# A nanobody against a BppU N-terminal domain-containing protein

The starting design is a nanobody with no well-defined predicted placement on its target, a BppU N-terminal domain-containing protein from an Acidobacteriota bacterium. Every structure and binding outcome here comes from a prediction model, not from an experiment.

Target sequence: MPAGIYNFTCDQGATFERVIEITNYDDSIVDLSGKTGRMQVRKDIESASALIELTTENNRMTFDSNAGSITLLISAADTAALQFSGIYDLEVVSSDGTVDRVLQGIFDLDENVTT

Starting nanobody: QVQLQESGGGLVQPGGSLRLSCAASGLDFDDNAIGWFRQAPGKEREFVAMIMKDFRLKDYADSVKGRFTISRDNGKNTVYLQMDSLKPEDTAVYYCAATSDDGGPDDIRAGLDSWGQGTQVTVSS

Here is the predicted structure of the unmutated complex.
Amino acid sequence: MPAGIYNFTCDQGATFERVIEITNYDDSIVDLSGKTGRMQVRKDIESASALIELTTENNRMTFDSNAGSITLLISAADTAALQFSGIYDLEVVSSDGTVDRVLQGIFDLDENVTT
Amino acid sequence: QVQLQESGGGLVQPGGSLRLSCAASGLDFDDNAIGWFRQAPGKEREFVAMIMKDFRLKDYADSVKGRFTISRDNGKNTVYLQMDSLKPEDTAVYYCAATSDDGGPDDIRAGLDSWGQGTQVTVSS
Repeated sequence: MPAGIYNFTCDQGATFERVIEITNYDDSIVDLSGKTGRMQVRKDIESASALIELTTENNRMTFDSNAGSITLLISAADTAALQFSGIYDLEVVSSDGTVDRVLQGIFDLDENVTT
Repeated sequence: QVQLQESGGGLVQPGGSLRLSCAASGLDFDDNAIGWFRQAPGKEREFVAMIMKDFRLKDYADSVKGRFTISRDNGKNTVYLQMDSLKPEDTAVYYCAATSDDGGPDDIRAGLDSWGQGTQVTVSS
């Protein structure tokens, strides 16, 4: 399956939380059981390091296998520290090492006017 | 010009269910994300749920997670909002909106020309 395009807007200094439900083409629930996830936001494709990384291992990404949903969470402190918009993809990794790119797009930082 | 028509609103008791419909015309249904927003009296319009162009992808406001389900039927050019476990705080006028952008609900709010006229949902005992 090709990665779905979805652009995020992140308000700098506010908690970022998004729940994305993902289904198969036939509306059946995507099987996330036993899988891990990784989302990197980079300033551009050539950047050596991510601006921020969300994983199922760092409390920034949670899978709900019963709902077929992915929750993304960045604390207000972490969004306040972001300085740039970026591009991202989100990968789901199976136990056998198979990697599926599920989402891709822009991560647009809406800079905090009030500090 | 895009035309969106909401229906399915009404009066329901707490814990009840309603299903809203948003019929779309004048747009390429496959090239639009469609979402639901609501506005209670005296409040600003707030995001409820959105189904993206890639209809596998859905987004929900925290206040409705697990209670509301958005879906689309491309054969009927219609988006549905199934609302279960309704609460008095869900009382509002519900609007559907469309965008050809790939962004989330904030992009729809900025593009005011793609809104329906609204359907009233009232949750009270």

Numbering runs sequentially along each chain rather than following an antibody scheme. All mutations are in the nanobody, and each variant is compared with the parent sequence, the best design up to that point.

## The CDR2 and CDR3 loops

Leu57Ile changes a CDR2 residue that has no reliable contacts to begin with. Taken on its own, it appears to favor predicted binding, and it enters the parent sequence. Ile57 packs against the target's Gly4, Tyr6 and Leu103. Both side chains are hydrophobic and equal in size, so the β-branched shape probably fits this patch better or steadies the local backbone.

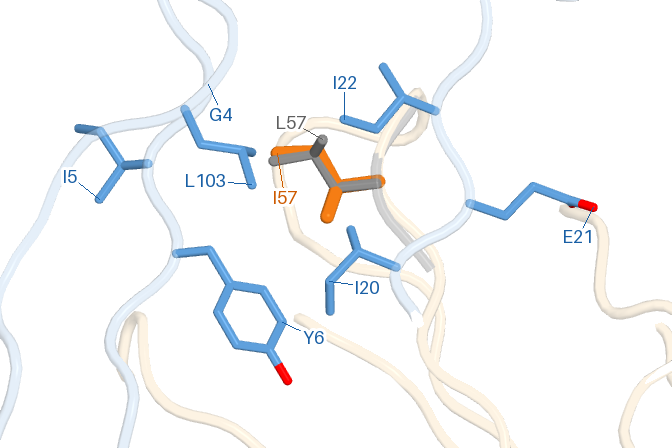
Leu57Ile near target Gly4, Tyr6 and Leu103, with the old side chain gray, the new one orange and target residues blue. These views use one predicted model apiece and draw its polar contacts as dashes; a bond that most other predictions lack is treated as absent in the text.

Asp102Lys reverses a charge in CDR3, where the aspartate rests on target Ile5 and shares a main-chain hydrogen bond with target Asn7. What it does to modelled binding is weaken it severely. The complex loses its defined pose. Lysine could make the same backbone bond, so its length or charge is the likely problem.

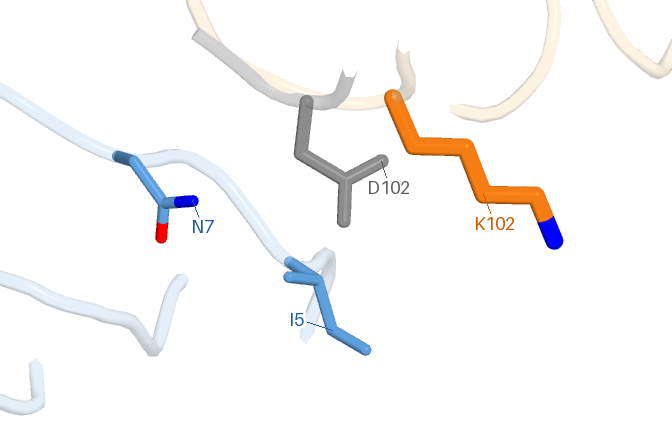
Asp102Lys beside target Ile5 and Asn7.

Asp54His replaces a CDR2 residue that only grazes target Gly4 and Tyr25. The predicted effect on binding is strongly negative, and no dependable placement remains. Such light contacts hardly explain this; the aspartate may instead help shape the CDR2 turn.

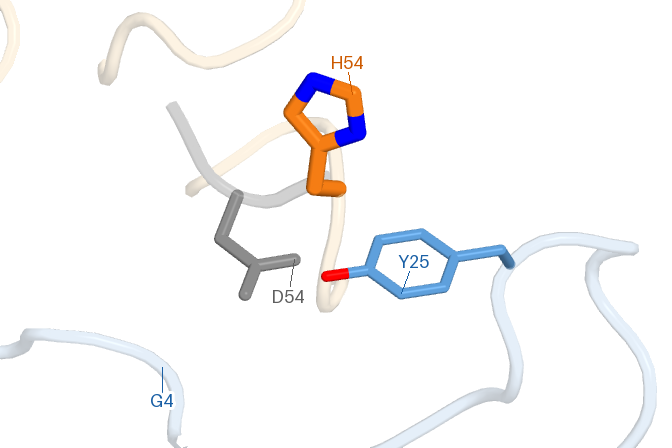
Asp54His beside target Gly4 and Tyr25.

Arg56Ser shortens a CDR2 residue that lies along target Thr23, Asn24 and Tyr25, hydrogen-bonds to the backbone of Pro2 and pairs main chains with Thr23. This mutation appears to disfavor predicted binding heavily, leaving the pose uncertain. Serine is presumably too short to bridge the target's N-terminus and the loop carrying Tyr25.

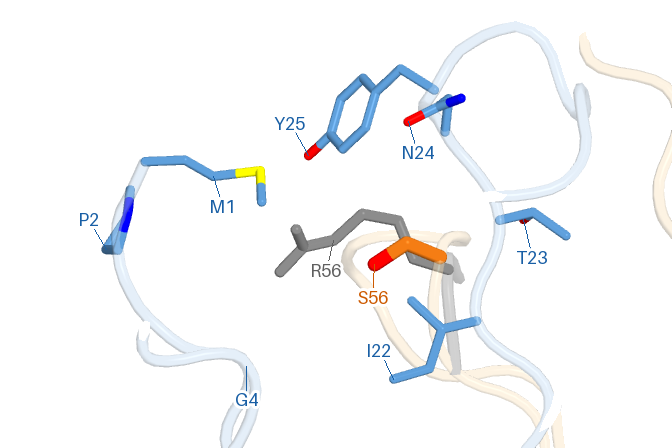
Arg56Ser among target Pro2, Thr23, Asn24 and Tyr25.

## Position 58 and the surrounding loops

Lys58Arg/Gly111Asp alters both loops. Lys58 packs on target Glu21 and pairs with its backbone, while Gly111 has no persistent target contact. Together the mutations strengthen predicted binding, and both are carried forward.

Arg58 keeps the backbone bond, packs on target Thr23 and forms a salt bridge with target Asp27; Asp111 makes no steady contact. Elsewhere, the nanobody's Asp54, Asp102 and Asp106 settle against target Gly4, Asn7 and Arg18 respectively, while its Asp59 leaves target Ile20. The salt bridge is an attractive explanation, but neither mutation is tested alone.

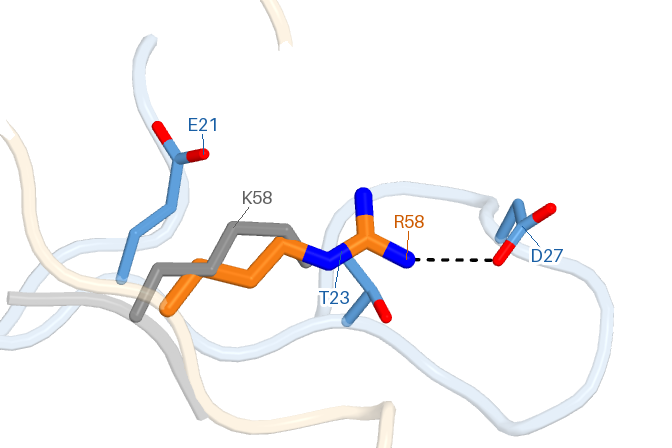
Lys58Arg with target Glu21, Thr23 and Asp27.

Asp54Thr replaces the aspartate that now packs on target Gly4. Its effect on computed binding is sharply negative, with no settled pose. Since both a ring and a small branched side chain do poorly here, size alone is an unlikely cause, and the carboxylate may be what matters.

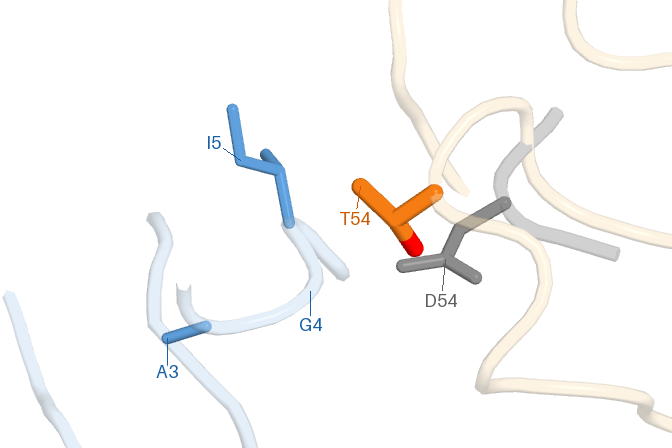
Asp54Thr near target Ala3, Gly4 and Ile5.

Thr99Arg sits at the start of CDR3, where threonine has no lasting contact with the target. Taken alone, it appears to disfavor predicted binding greatly. Arg99 makes no steady contact either, but the loop's interactions shift. Gly104 gains a main-chain bond with target Asn7, and Asp106 a salt bridge with target Arg18. Meanwhile Asp102 loses its packing on Asn7, and Asp107 loses its packing on target Phe8 and a backbone hydrogen bond to Thr9. The bulky arginine probably disturbs CDR3 from within.

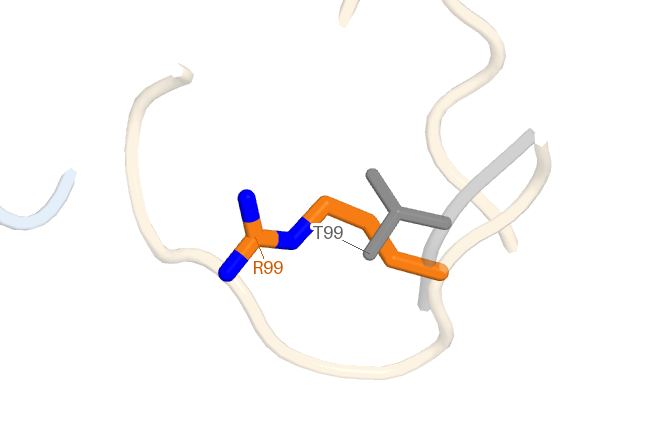
Thr99Arg, with no target residue close enough to draw.

Arg58Gly removes the side chain that touches target Thr23 and Asp27, at a position paired with the backbone of Glu21. The model has it weakening binding drastically, and the nanobody no longer docks reliably. Besides giving up the salt bridge, glycine likely loosens the paired stretch of backbone.

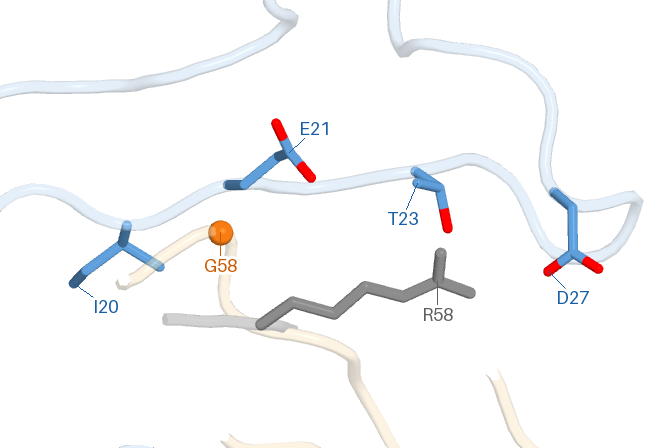
Arg58Gly laid onto the earlier design's pose, near target Ile20, Glu21, Thr23 and Asp27.

Pro105Ile replaces a CDR3 proline that just brushes target Tyr6. The effect on predicted binding is strongly negative, and the pose becomes indeterminate. So marginal a contact suggests that proline matters mainly by restraining the loop.

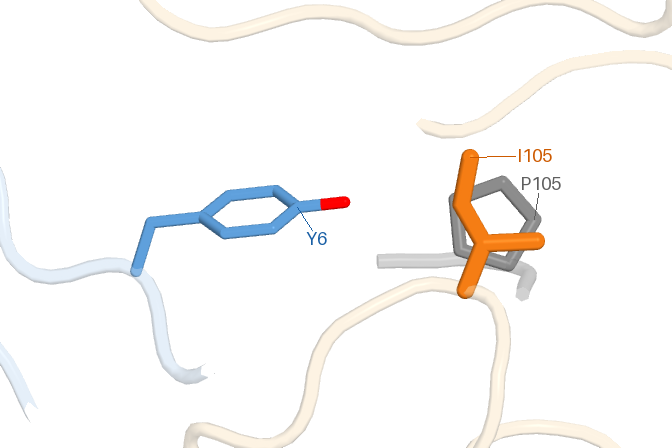
Pro105Ile beside target Tyr6.

Arg58Met puts a long, neutral side chain in place of the arginine that engages target Glu21, Thr23 and Asp27. It appears to disfavor modelled binding by a wide margin. Met58 keeps the backbone bond and packs on Glu21, but loses Thr23 and the salt bridge. The nanobody's Asp59, Asp102 and Asp107 lose packing on target Tyr6, Asn7 and Phe8 respectively, although Asp107 gains a hydrogen bond to Thr9. With lysine and arginine both supporting a good pose, this acidic patch seems to prefer positive charge over length alone.

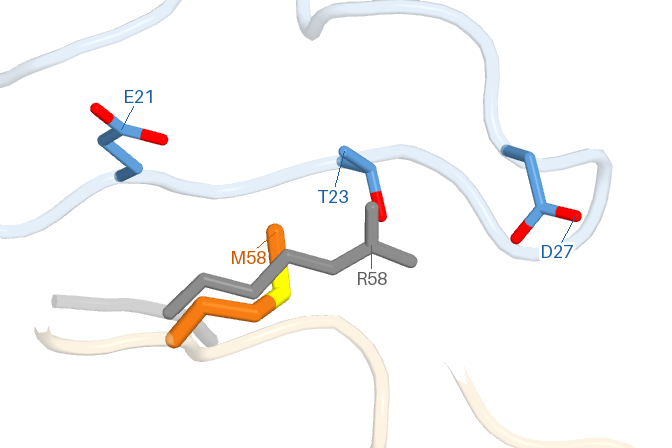
Arg58Met with target Glu21, Thr23 and Asp27.

## The far side of CDR3 and the ends of CDR2

Pro105Phe/Arg109Ala changes the proline near target Tyr6 and an arginine that packs on target Thr9, forms a salt bridge with Asp11 and lies near the like-charged Arg18. The pair is predicted to weaken binding profoundly, with no clear pose surviving. Lost loop rigidity and the lost salt bridge are both plausible causes, and this variant cannot separate them.

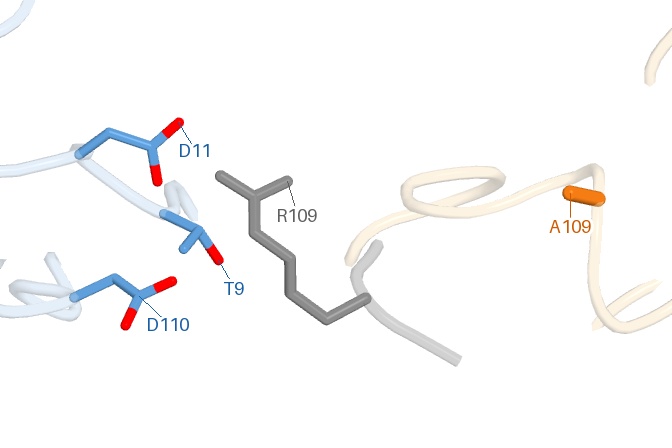
Arg109Ala laid onto the earlier design's pose, near target Thr9, Asp11 and Asp110.

Asp59Asn neutralizes a CDR2 residue that packs on target Tyr6 and hydrogen-bonds to it. Its effect on predicted binding is strongly positive, and it joins the parent sequence. Asn59 retains both interactions and adds a hydrogen bond to the backbone of target Val19. An amide can donate to a backbone carbonyl where a carboxylate cannot, and it is cheaper to bury, which probably explains the gain.

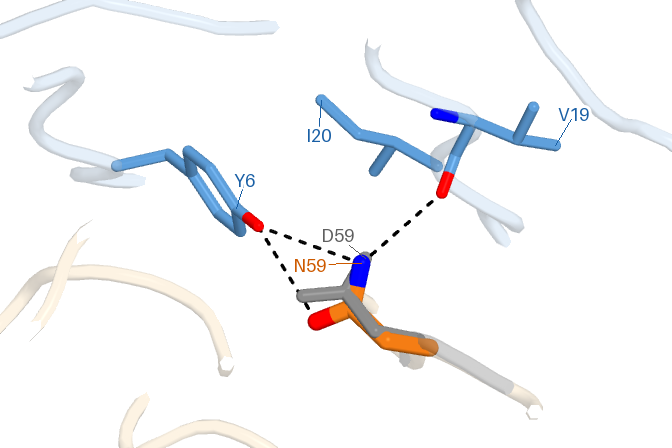
Asp59Asn with target Tyr6, Val19 and Ile20.

Met52Asn replaces another CDR2 residue that packs on target Tyr6. By itself, it appears to disfavor computed binding severely, and the placement becomes unreliable. A short polar amide is likely a poor substitute for flexible, nonpolar methionine against the aromatic ring.

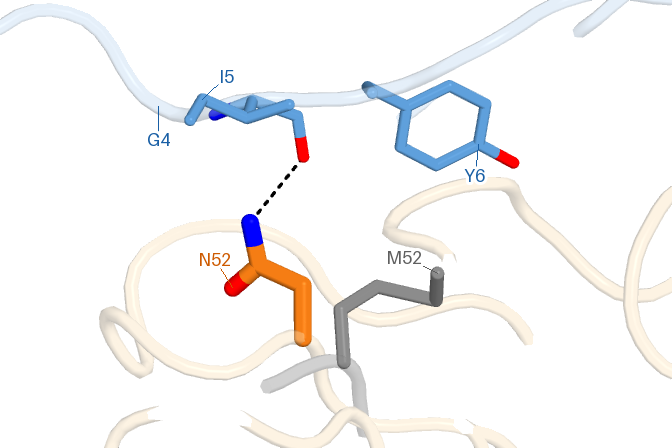
Met52Asn near target Gly4, Ile5 and Tyr6.

Ala110Gly trims a CDR3 residue with no stable target contact. What it does to predicted binding is strengthen it, so the parent sequence takes it up. Gly110 has no steady contact either, but the nanobody's Asp107 now packs on target Asn7, and its Arg109 gains a salt bridge with the target's Asp110. Extra backbone freedom may let these neighbors seat themselves better.

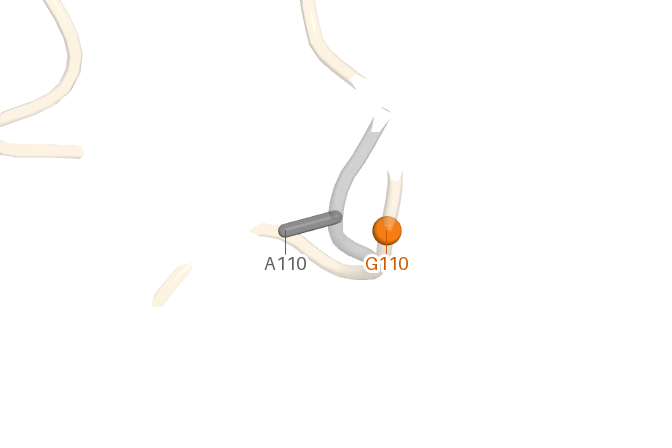
Ala110Gly, with no target residue close enough to draw.

## Arg56 and the middle of CDR3

Arg56Ser comes up again in the current parent sequence, where the arginine keeps its earlier contacts and also packs on target Met1. The predicted effect on binding is once more strongly negative, without a defined pose. The intervening gains apparently cannot make up for the arginine's reach.

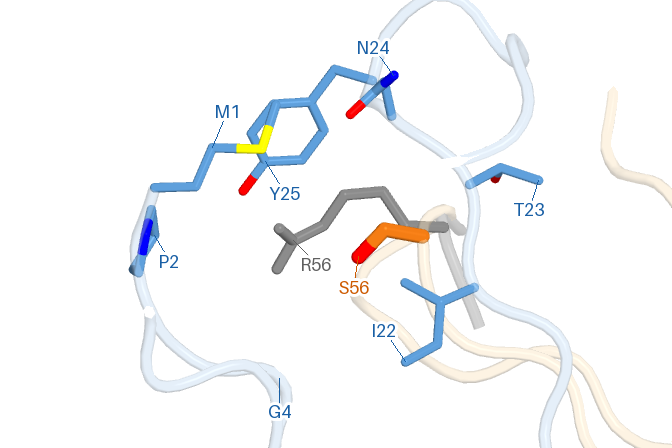
Arg56Ser among target Met1, Pro2, Thr23, Asn24 and Tyr25.

Asp102Trp/Asp107Gln removes acidic side chains from CDR3. Asp102 packs on target Ile5 and Asn7 and pairs with the Asn7 backbone. Asp107 packs on target Asn7, Phe8 and Arg18, hydrogen-bonds with Thr9 and forms a salt bridge with Arg18. Taken together, the mutations appear to disfavor predicted binding heavily, and the model finds no convincing pose. Tryptophan may crowd the backbone pairing and glutamine cannot form the salt bridge, but their shares of the loss are unknown.

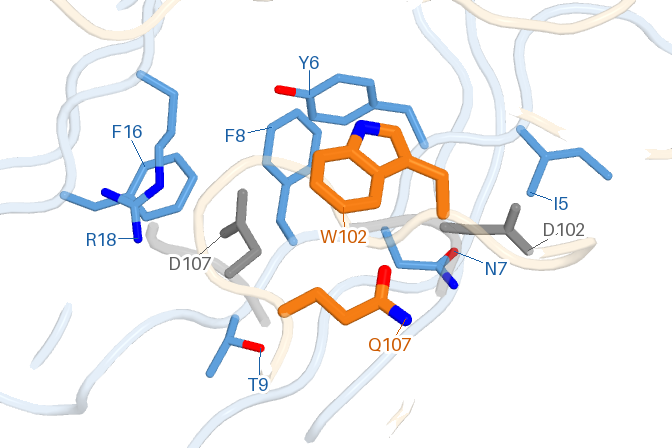
Asp102Trp/Asp107Gln near target Ile5, Asn7, Phe8, Thr9 and Arg18.

Gly103Asp adds a side chain where CDR3 lightly touches target Asn7. It weakens modelled binding, though less drastically. Asp103 still only skims Asn7. The nanobody's Gly104 gains a main-chain bond with Asn7 and its Asp107 packs on target Thr9, but Asp102 and Asp107 lose their packing on Asn7, and Asp106 loses its backbone hydrogen bond to target Arg18. This already acidic loop may need glycine's flexibility here.

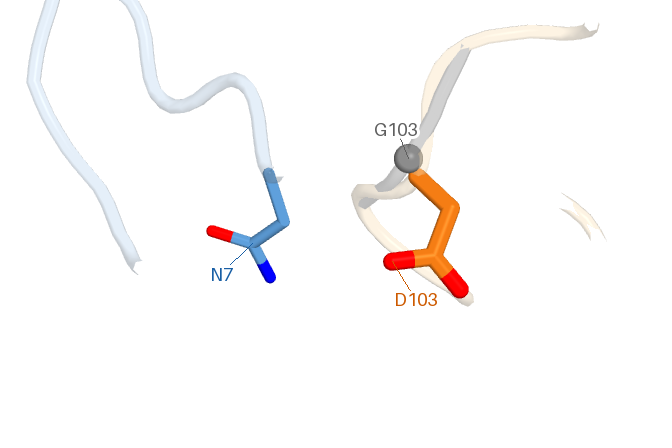
Gly103Asp beside target Asn7.

## The assembled interface

The best design carries Leu57Ile/Lys58Arg/Asp59Asn/Ala110Gly/Gly111Asp. Its predicted binding is far better than that of the start, and its interface is modelled with confidence.

Final nanobody: QVQLQESGGGLVQPGGSLRLSCAASGLDFDDNAIGWFRQAPGKEREFVAMIMKDFRIRNYADSVKGRFTISRDNGKNTVYLQMDSLKPEDTAVYYCAATSDDGGPDDIRGDLDSWGQGTQVTVSS

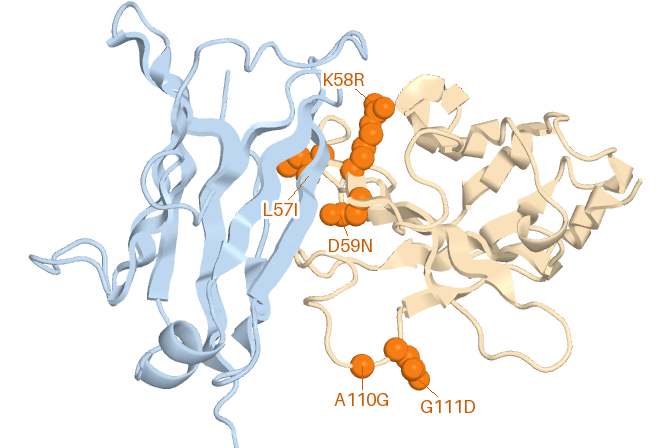
The final complex, with the target pale blue, the nanobody pale orange and side chains that differ from the start as orange spheres.

The predictions favor a binder that pairs backbones with the target at Glu21 and Thr23 through CDR2, and at Asn7 through CDR3. Around target Tyr6, they favor nonpolar packing from Met52 and β-branched Ile57, plus a neutral amide at 59 that also bonds to the Val19 backbone. Arginine at 56 spans the target's N-terminus and its Tyr25 loop, and a positive side chain at 58 suits target Glu21 and Asp27. In CDR3, the preferred design matches Asp107 with target Arg18, and Arg109 with target Asp11 and Asp110, though neither position is tested alone.

The predictions also favor keeping aspartate at 54 and 102, glycine at 103 and 110, and proline at 105, probably in large part for loop shape. They argue against shortening Arg56, neutralizing position 58, putting a short polar residue at 52 or forcing a bulky charge into 99. Even positions that scarcely touch this target can decide whether the modelled interface holds.